Researcher: The target is an archaeal phage tail fibre protein N-terminal domain-containing protein, possibly just one domain of it: MLTNWLLNKIRDCIVDPDATIDSQPTHMSFGTGGIPPSGDETELQTEVVRKVIDRTDSTADKSIVYYCTLDTTEGNTTLREFGVHDQSSGGNLHLRETFPVPYTKTSDVETRMIVVVTIESVTE

The starting design is an 82-residue minibinder: MSSREPIDIPLMKRVIKENPEGAERILKENFGIKVEQSYEDGIYEYETKDGIIIYLNKDGEFQIDYILDVVYYINLEELLNQ

In silico complex, binder last:
């Protein structure tokens, strides 16, 4: 779920010619919390690792693709949630989501997290 | 929370290591994974029905791509009138 903070920033940029988001996604977080997203989150429920985004791809229409790699020493637990942040610690949370299938990562594997965010418009 | 049990990577890795010739069959039959084999140079690709892609080779080395497609619907009229 996109956070209410980010949605309000998007709204401000639409109605105010001087408004900017001034927040760029730079890091992903992963955690063990399973509480469904509300939109009011400022952080993960239980963050266990935060990593720099390796690559951001915006070439697909209305879509952003985030790439983030957890090496064999990182995130070796049952991961249930992820977030996108503008800083290596703290900062503004752009989105938080729970995994559709919790991922038990071990030190035997490296995992590339590939998150495709598509924003669609609807009327009514 | 997700309605599915976590994927047991340690168990899958043990199956591949102990029975490399039968690993694909064992994973498919015993773990309820929809497996689509795509391979070059002895690298197998398994896709779960939840969009997780598992790469493995005959030596039991894993690489995992966890692909998450998230679609957010924005009503512009509601957004502007909050």
């Amino acid at each position: 779920m996109l956070t209410n903070w980010l949605l309000n920033k998007i709204r401000d940029c639409i109605v105010d010619p001087d408004a900017t988001i001034d927040s760029q996604p730079t890091h992903m977080s992963f955690g063990t919390g399973g509480i469904p997203p509300s939109g009011d989150e400022t952080e993960l429920q239980t963050e266990v690792v935060r990593k720099v985004i390796d690559r951001t791809d915006s070439t697909a229409d209305k879509s952003i693709v985030y790439y983030c790699t957890l090496d064999t020493t990182e995130g070796n637990t049952t991961l249930r949630e992820f977030g996108v942040h503008d800083q290596s610690s703290g900062g503004n949370l752009h989105l938080r989501e729970t995994f559709p299938v919790p991922y038990t990562k071990t030190s035997d594997v490296e995992t590339r997290m590939i998150v495709v965010v598509t924003i669609e418009s609807v009327t009514e | 929370m997700s309605s599915r049990e976590p994927i047991d990577i340690p168990l899958m890795k043990r199956v591949i290591k102990e029975n490399p010739e039968g690993a694909e069959r064992i994973l498919k039959e015993n773990f309820g994974i929809k497996v689509e084999q795509s391979y070059e140079d002895g690298i197998y690709e398994y896709e779960t029905k939840d969009g997780i892609i598992i790469y493995l080779n005959k030596d039991g080395e894993f690489q995992i791509d966890y692909i998450l497609d998230v679609v957010y619907y924005i009503n512009l009229e509601e957004l502007l009138n909050q």

Where do they meet?

Modeller: The binder's fourth strand pairs, backbone to backbone, with the target strand running from Glu110 towards Val122. The binder's N-terminal loop lies by target Val101, and its last helix rests against target Leu7, Arg11 and Ile14. All structures and binding changes here are computed, with no measurement to confirm them. Each design is built on the incumbent, the best so far, and compared with it.

Researcher: Binder Asp65, on the pairing strand, forms a salt bridge with target Arg112 and touches Ile114. True or false: D65E strengthens predicted binding.

Modeller: False; predicted binding is essentially unchanged. Glutamate keeps both interactions, so either acid seems to serve. The incumbent stays.

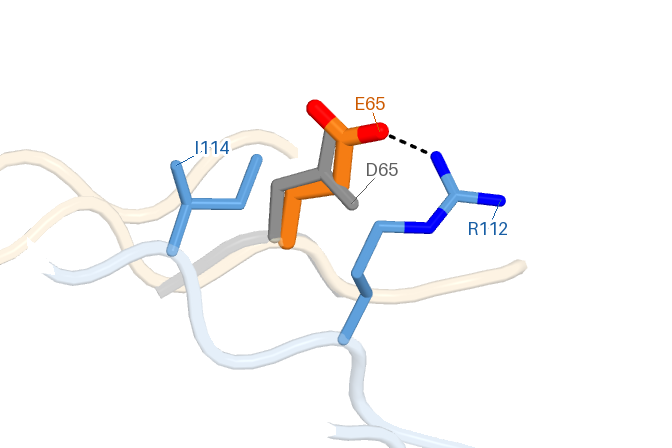
D65E beside target Arg112 and Ile114, with the old side chain gray, the new one orange and target residues blue. Each close-up shows one of several predicted models, with close polar atoms joined by dashes; the text follows the consensus of the predictions, so the two can differ.

Researcher: Binder Ser3, in the N-terminal loop, has no lasting contact with the target. What is the net effect of S3L?

Modeller: No net effect is predicted. Leucine finds no partner either, so its extra hydrophobic surface probably goes unused.

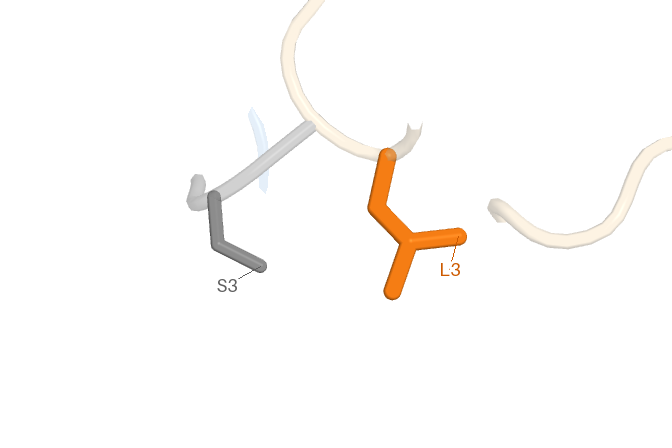
S3L, with the old binder laid onto the new pose and no target residue near enough to draw.

Researcher: Binder Pro6 grazes target Pro102 and Thr104. Binder Tyr72 joins the strand pairing and touches target Met1, Leu2 and Val117, while the binder's helical Leu79 meets target Leu7 and Arg11. Does P6S/Y72N/L79Q make a weaker binder?

Modeller: Yes, it is predicted to be weaker, and no reliable pose emerges. Replacing nonpolar surface with polar groups may undo the packing, though no single edit can be blamed.

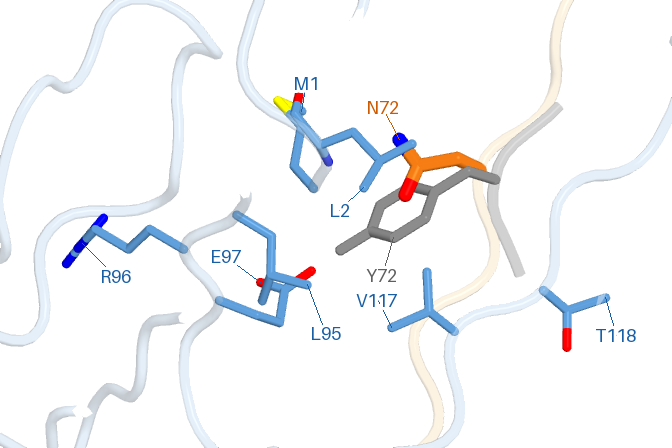
Y72N with target Met1, Leu2, Glu97 and Val117 among the residues drawn.

Researcher: Binder Ile74, at the pairing strand's end, sits against target Leu7 and Ile119. Of the binder's termini, Met1 makes no steady contact and Gln82 skims target Asn8 and Arg11. Will the target be bound less tightly after M1S/I74S/Q82W?

Modeller: Yes, less tightly in the prediction, and the placement is too uncertain to read contacts. Serine plausibly cannot replace isoleucine in that hydrophobic patch, but the terminal edits may contribute.

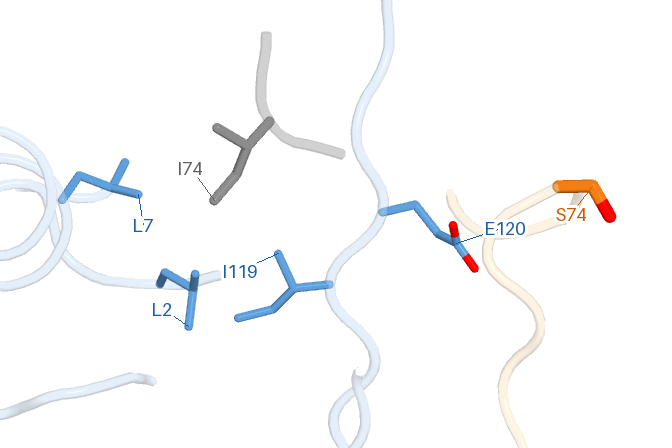
I74S, laid onto the earlier design's pose, with target Leu2, Leu7, Ile119 and Glu120.

Researcher: Binder Asn75, just past the strand, brushes target Val122, Thr123 and Glu124. Would N75S be a step backward?

Modeller: No, the prediction is more like standing still. Serine settles against target Val122, and binder Tyr72 gains a hydrogen bond to target Glu97. However, binder Tyr73 and Ile74 lose target Val122 and Leu7 respectively, perhaps cancelling the gains.

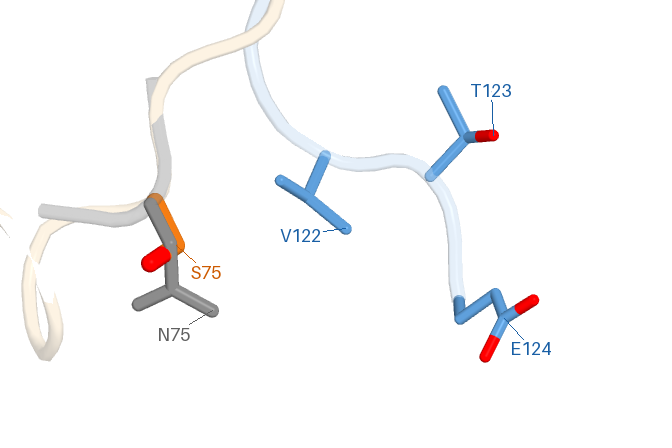
N75S beside target Val122, Thr123 and Glu124.

Researcher: Along the pairing strand, binder Gln63 grazes target Glu110 and Arg112, Val70 touches target Glu97, and Tyr73 lies on target Glu120 and Val122. True or false: Q63F/V70T/Y73K strengthens binding.

Modeller: True, predicted binding improves greatly, and this becomes the incumbent. Phe63 lies against target Glu110 and Arg112, Thr70 keeps its backbone pairing but leaves target Glu97, and Lys73 retains target Val122. Binder Tyr72 gains target Leu7 while losing Val117 and its hydrogen bond to Met1.

The phenyl ring may cover the aliphatic stems of its charged neighbours, threonine suits a strand, and lysine may complement the target's acidic end. Their contributions cannot be separated.

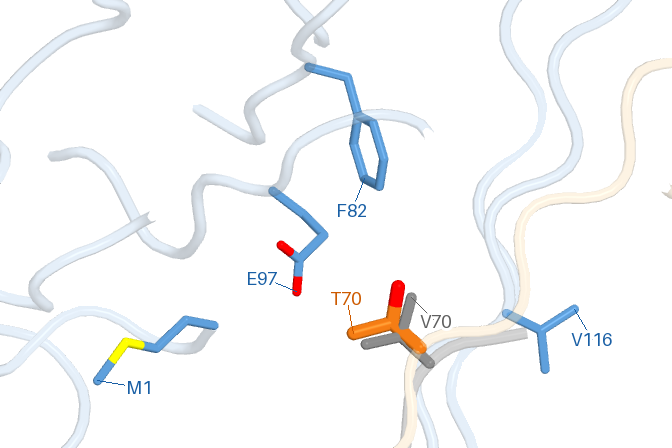
V70T with target Met1, Phe82, Glu97 and Val116.

Researcher: Binder Lys13, in the first helix, now forms a salt bridge with target Asp108 and touches Val109. What is the net effect of K13M?

Modeller: A large predicted gain, giving a new incumbent. Methionine gives up the salt bridge and stays against target Val109. An exposed ion pair often contributes little because water competes for both partners, so a nonpolar neighbour for that valine may be worth more.

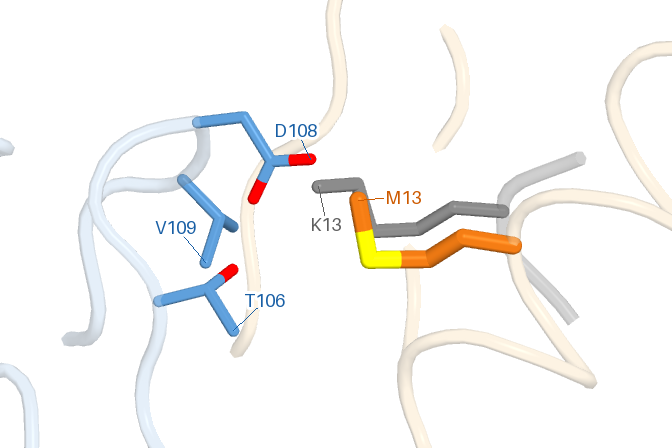
K13M near target Thr106, Asp108 and Val109.

Researcher: Binder Ser3 now skims target Pro102, Asp65 meets target Arg112 and Ile114, and Val71, on the pairing strand, touches target Glu120. Does S3L/D65E/V71T weaken binding?

Modeller: No, computed binding is about the same. Leu3 has no steady partner, Glu65 keeps the salt bridge, and Thr71 still touches target Glu120. Binder Gln82 gains a hydrogen bond to target Arg11, apparently to little effect. The edits are dropped.

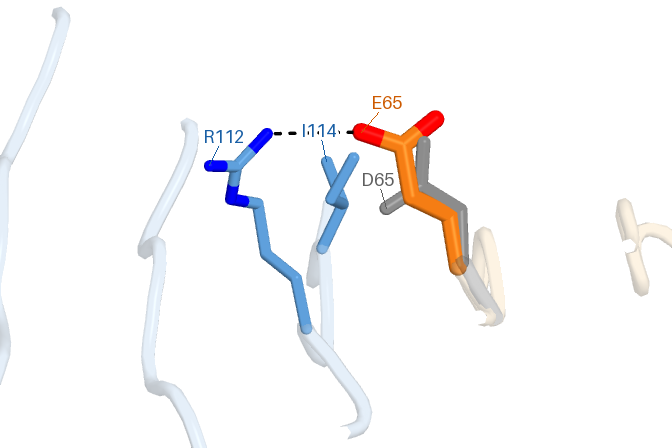
D65E with target Arg112 and Ile114.

Researcher: Binder Pro10, in the first helix, only just reaches target Thr106. Will the target be bound less tightly after P10L?

Modeller: No, about equally tightly, as modelled. Leucine makes no lasting contact, and there is probably little to lose here.

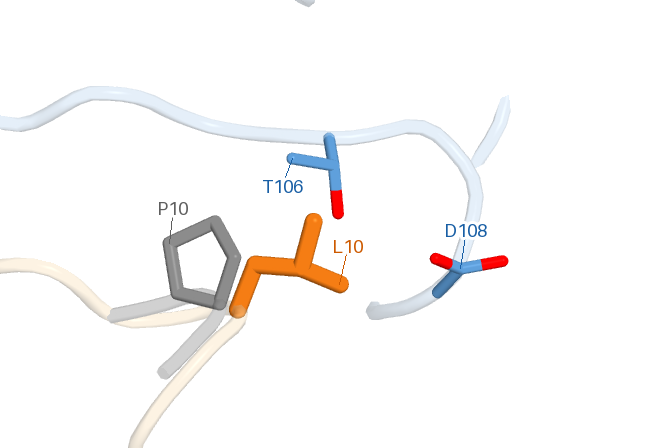
P10L near target Thr106 and Asp108.

Researcher: Binder Thr70 pairs with target Val116 and Thr118, Ile74 rests on target Leu7 and Ile119, and Asn75 brushes the target's tail. Would T70K/I74V/N75D be a step backward?

Modeller: No, it is predicted to stand still. Lys70 loses threonine's extra hydrogen bond to target Val116 but reaches Glu97. Val74 keeps only its backbone pairing, and Asp75 takes over target Val122 from binder Lys73. Binder Asp69 and Tyr72 also gain contacts, so gains may offset losses.

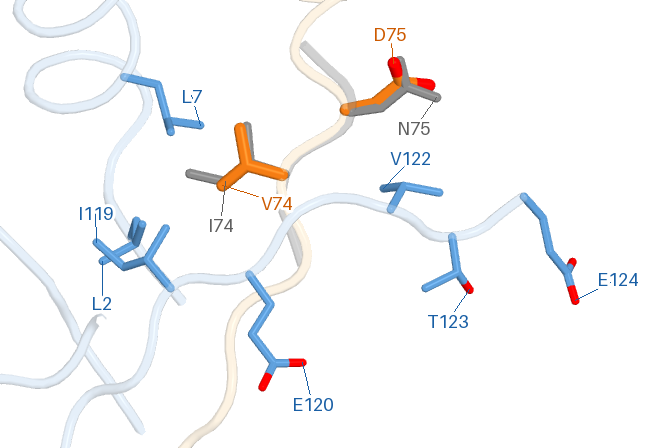
I74V/N75D with target Leu2, Leu7, Ile119, Glu120 and Val122 through Glu124.

Researcher: Binder Asp69, midway along the pairing strand, lightly touches target Val116. True or false: D69N strengthens binding.

Modeller: False; essentially no change is expected. Asparagine makes the same glancing contact, suggesting the charge matters little. Binder Ile74 slips off target Leu7 without evident cost.

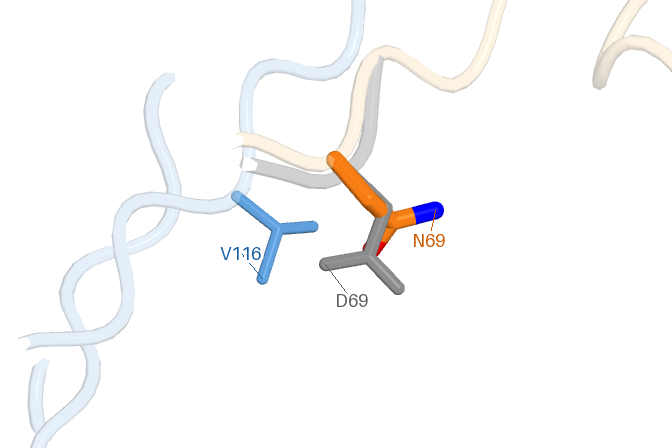
D69N beside target Val116.

Researcher: Binder Met1 has no stable partner on the target. What is the net effect of M1N?

Modeller: None is predicted. Asparagine is equally unengaged, as befits a terminus outside the interface.

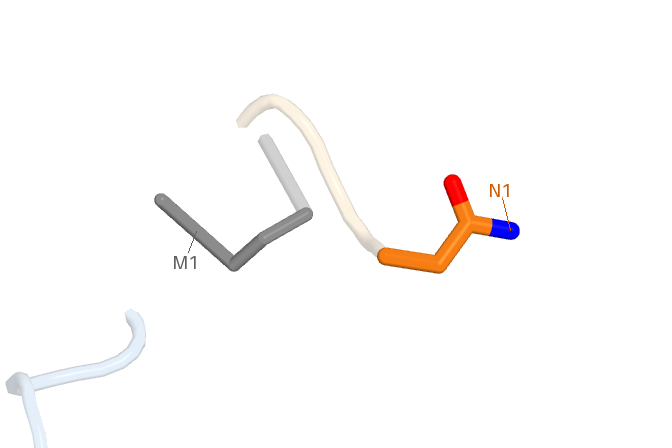
M1N, with the old binder laid onto the new pose and no target residue within drawing range.

Researcher: Binder Asp65 contacts target Arg112 and Ile114, and Asp69 grazes target Val116. Does combining their edits as D65E/D69N make a weaker binder?

Modeller: No, modelled binding is about unchanged. The salt bridge and the light touch persist, and binder Thr70 picks up target Val117. These conservative edits seem as neutral together as apart.

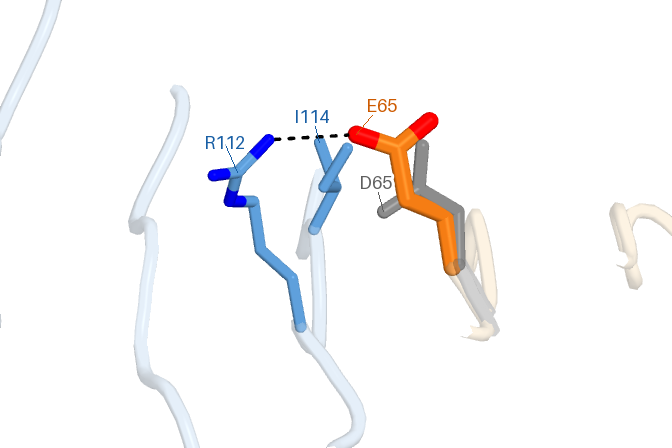
D65E next to target Arg112 and Ile114.

Researcher: Glu45, on the binder's second strand, makes no sustained target contact. Will binding be less tight after E45I?

Modeller: No, it is expected to be about as tight. Isoleucine generally suits strands, but here it also fails to engage the target.

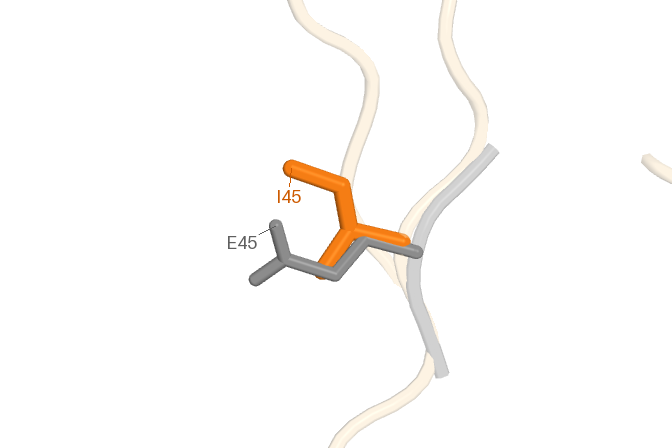
E45I, with no target residue close enough to show.

Researcher: Binder Pro6 now rests on target Pro102, and Ile52, on the third strand, skims target Tyr103. Binder Ile64, on the pairing strand, nestles among target Tyr103, Val109 and Thr111. Would P6S/I52T/I64L be a step backward?

Modeller: Yes, predicted binding worsens. Leu64 keeps the backbone bonds but loses the side-chain packing, Thr52 loses touch, and Ser6 shifts to target Val101. Binder Ile7 and Asp50 leave that valine and Asp65 loses packing against target Arg112, although binder Phe62 gains target Val109 and Glu110. Leucine's different branching may fit poorly, or losing proline may loosen the loop; no edit is isolated.

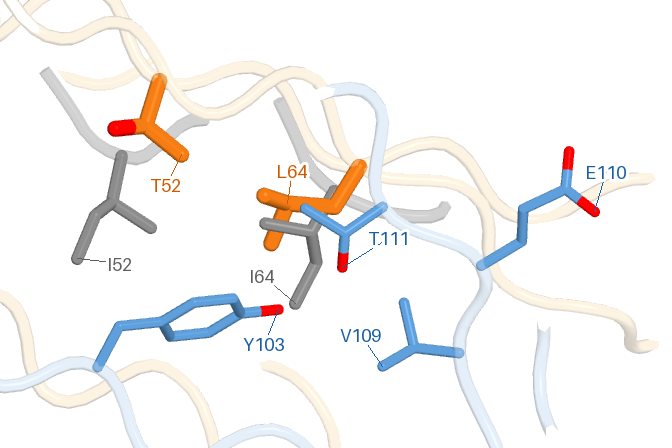
I52T/I64L with target Tyr103, Val109, Glu110 and Thr111.

Researcher: Binder Asp69 and Asn75 sit at the fringes of target Val116 and the target's tail, respectively. True or false: D69N/N75S strengthens binding.

Modeller: False; the prediction hardly moves. Asn69 remains marginal, and Ser75 gains target Val122 as binder Lys73 loses it, which looks like an even trade.

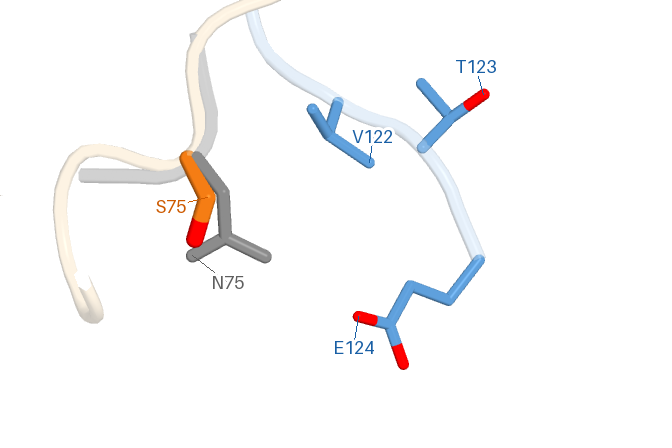
N75S with target Val122, Thr123 and Glu124.

Researcher: Binder Ile7, in the N-terminal loop, leans on target Val101, and binder Val71 on target Glu120. What is the net effect of I7Y/V71T?

Modeller: A net gain in predicted binding, making this the incumbent. Tyr7 stays on target Val101, Thr71 touches target Thr118 as well as Glu120, and binder Asp69 closes onto target Val116. Since V71T brings no gain alongside S3L/D65E, tyrosine's broader surface may be what helps, but neither edit appears alone.

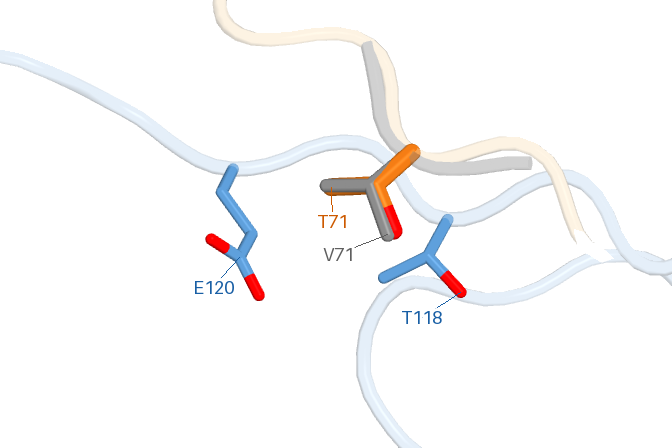
V71T beside target Thr118 and Glu120.

Researcher: Binder Pro6 lies against target Pro102, and Asn75 brushes target Val122 through Glu124. Does P6N/N75V make a weaker binder?

Modeller: Yes, weaker by prediction, so the incumbent stays. Asn6 only grazes target Val101 and Pro102, and Val75 only grazes target Val122. Binder Asp69 and Thr70 lose contacts with target Val116, and Ile74 with target Leu7, despite new packing by binder Phe62 and Thr70. Proline's rigid ring may hold the loop in place, but N75V could share the blame.

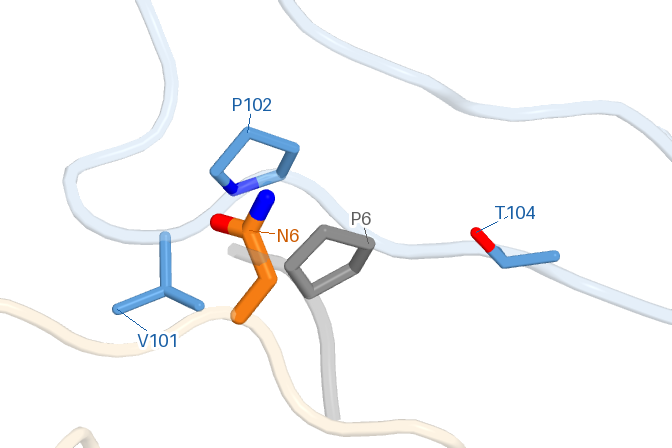
P6N near target Val101, Pro102 and Thr104.

Researcher: Which design is best overall?

Modeller: The one carrying I7Y/K13M/Q63F/V70T/V71T/Y73K, which has a confidently modelled interface and is predicted to bind far better than the start: MSSREPYDIPLMMRVIKENPEGAERILKENFGIKVEQSYEDGIYEYETKDGIIIYLNKDGEFFIDYILDTTYKINLEELLNQ

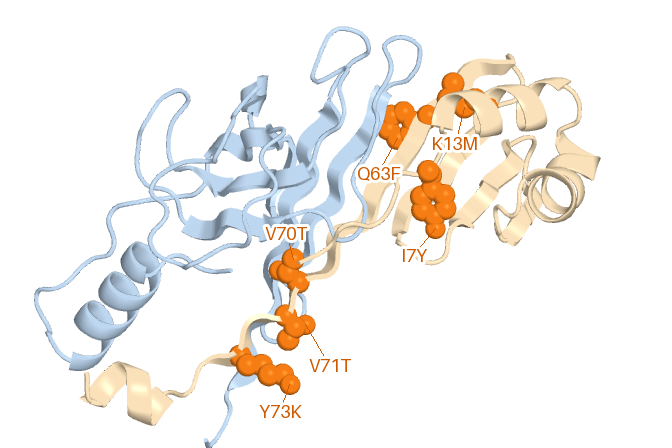
The final complex, with the target pale blue, the binder pale orange and side chains that differ from the start as orange spheres.

Researcher: What does this target want from a binder?

Modeller: The predictions favor a long strand paired through binder positions 64, 66, 68, 70, 72 and 74, with mostly hydrophobic or aromatic side chains. Ile64 sits by target Tyr103, Tyr66 and Leu68 by target Phe99, Tyr72 by target Leu2, and Ile74 by target Leu7. Binder Leu79 and Leu80 extend this packing onto the target's helix. Positions 66, 68 and 80 are never varied, so their case rests on contacts alone.

The clearest single preference is methionine over lysine at binder position 13, beside target Val109. Binder Phe63, Thr70 and Lys73 are favored as a group, Tyr7 and Thr71 as a pair, and either acid serves at 65, facing target Arg112.

The predictions argue against replacing binder Pro6, reshaping Ile64, or putting polar residues such as asparagine, serine and glutamine at 72, 74 and 79, though all those warnings come from combined edits. Changing positions that never engage the target brings no predicted benefit.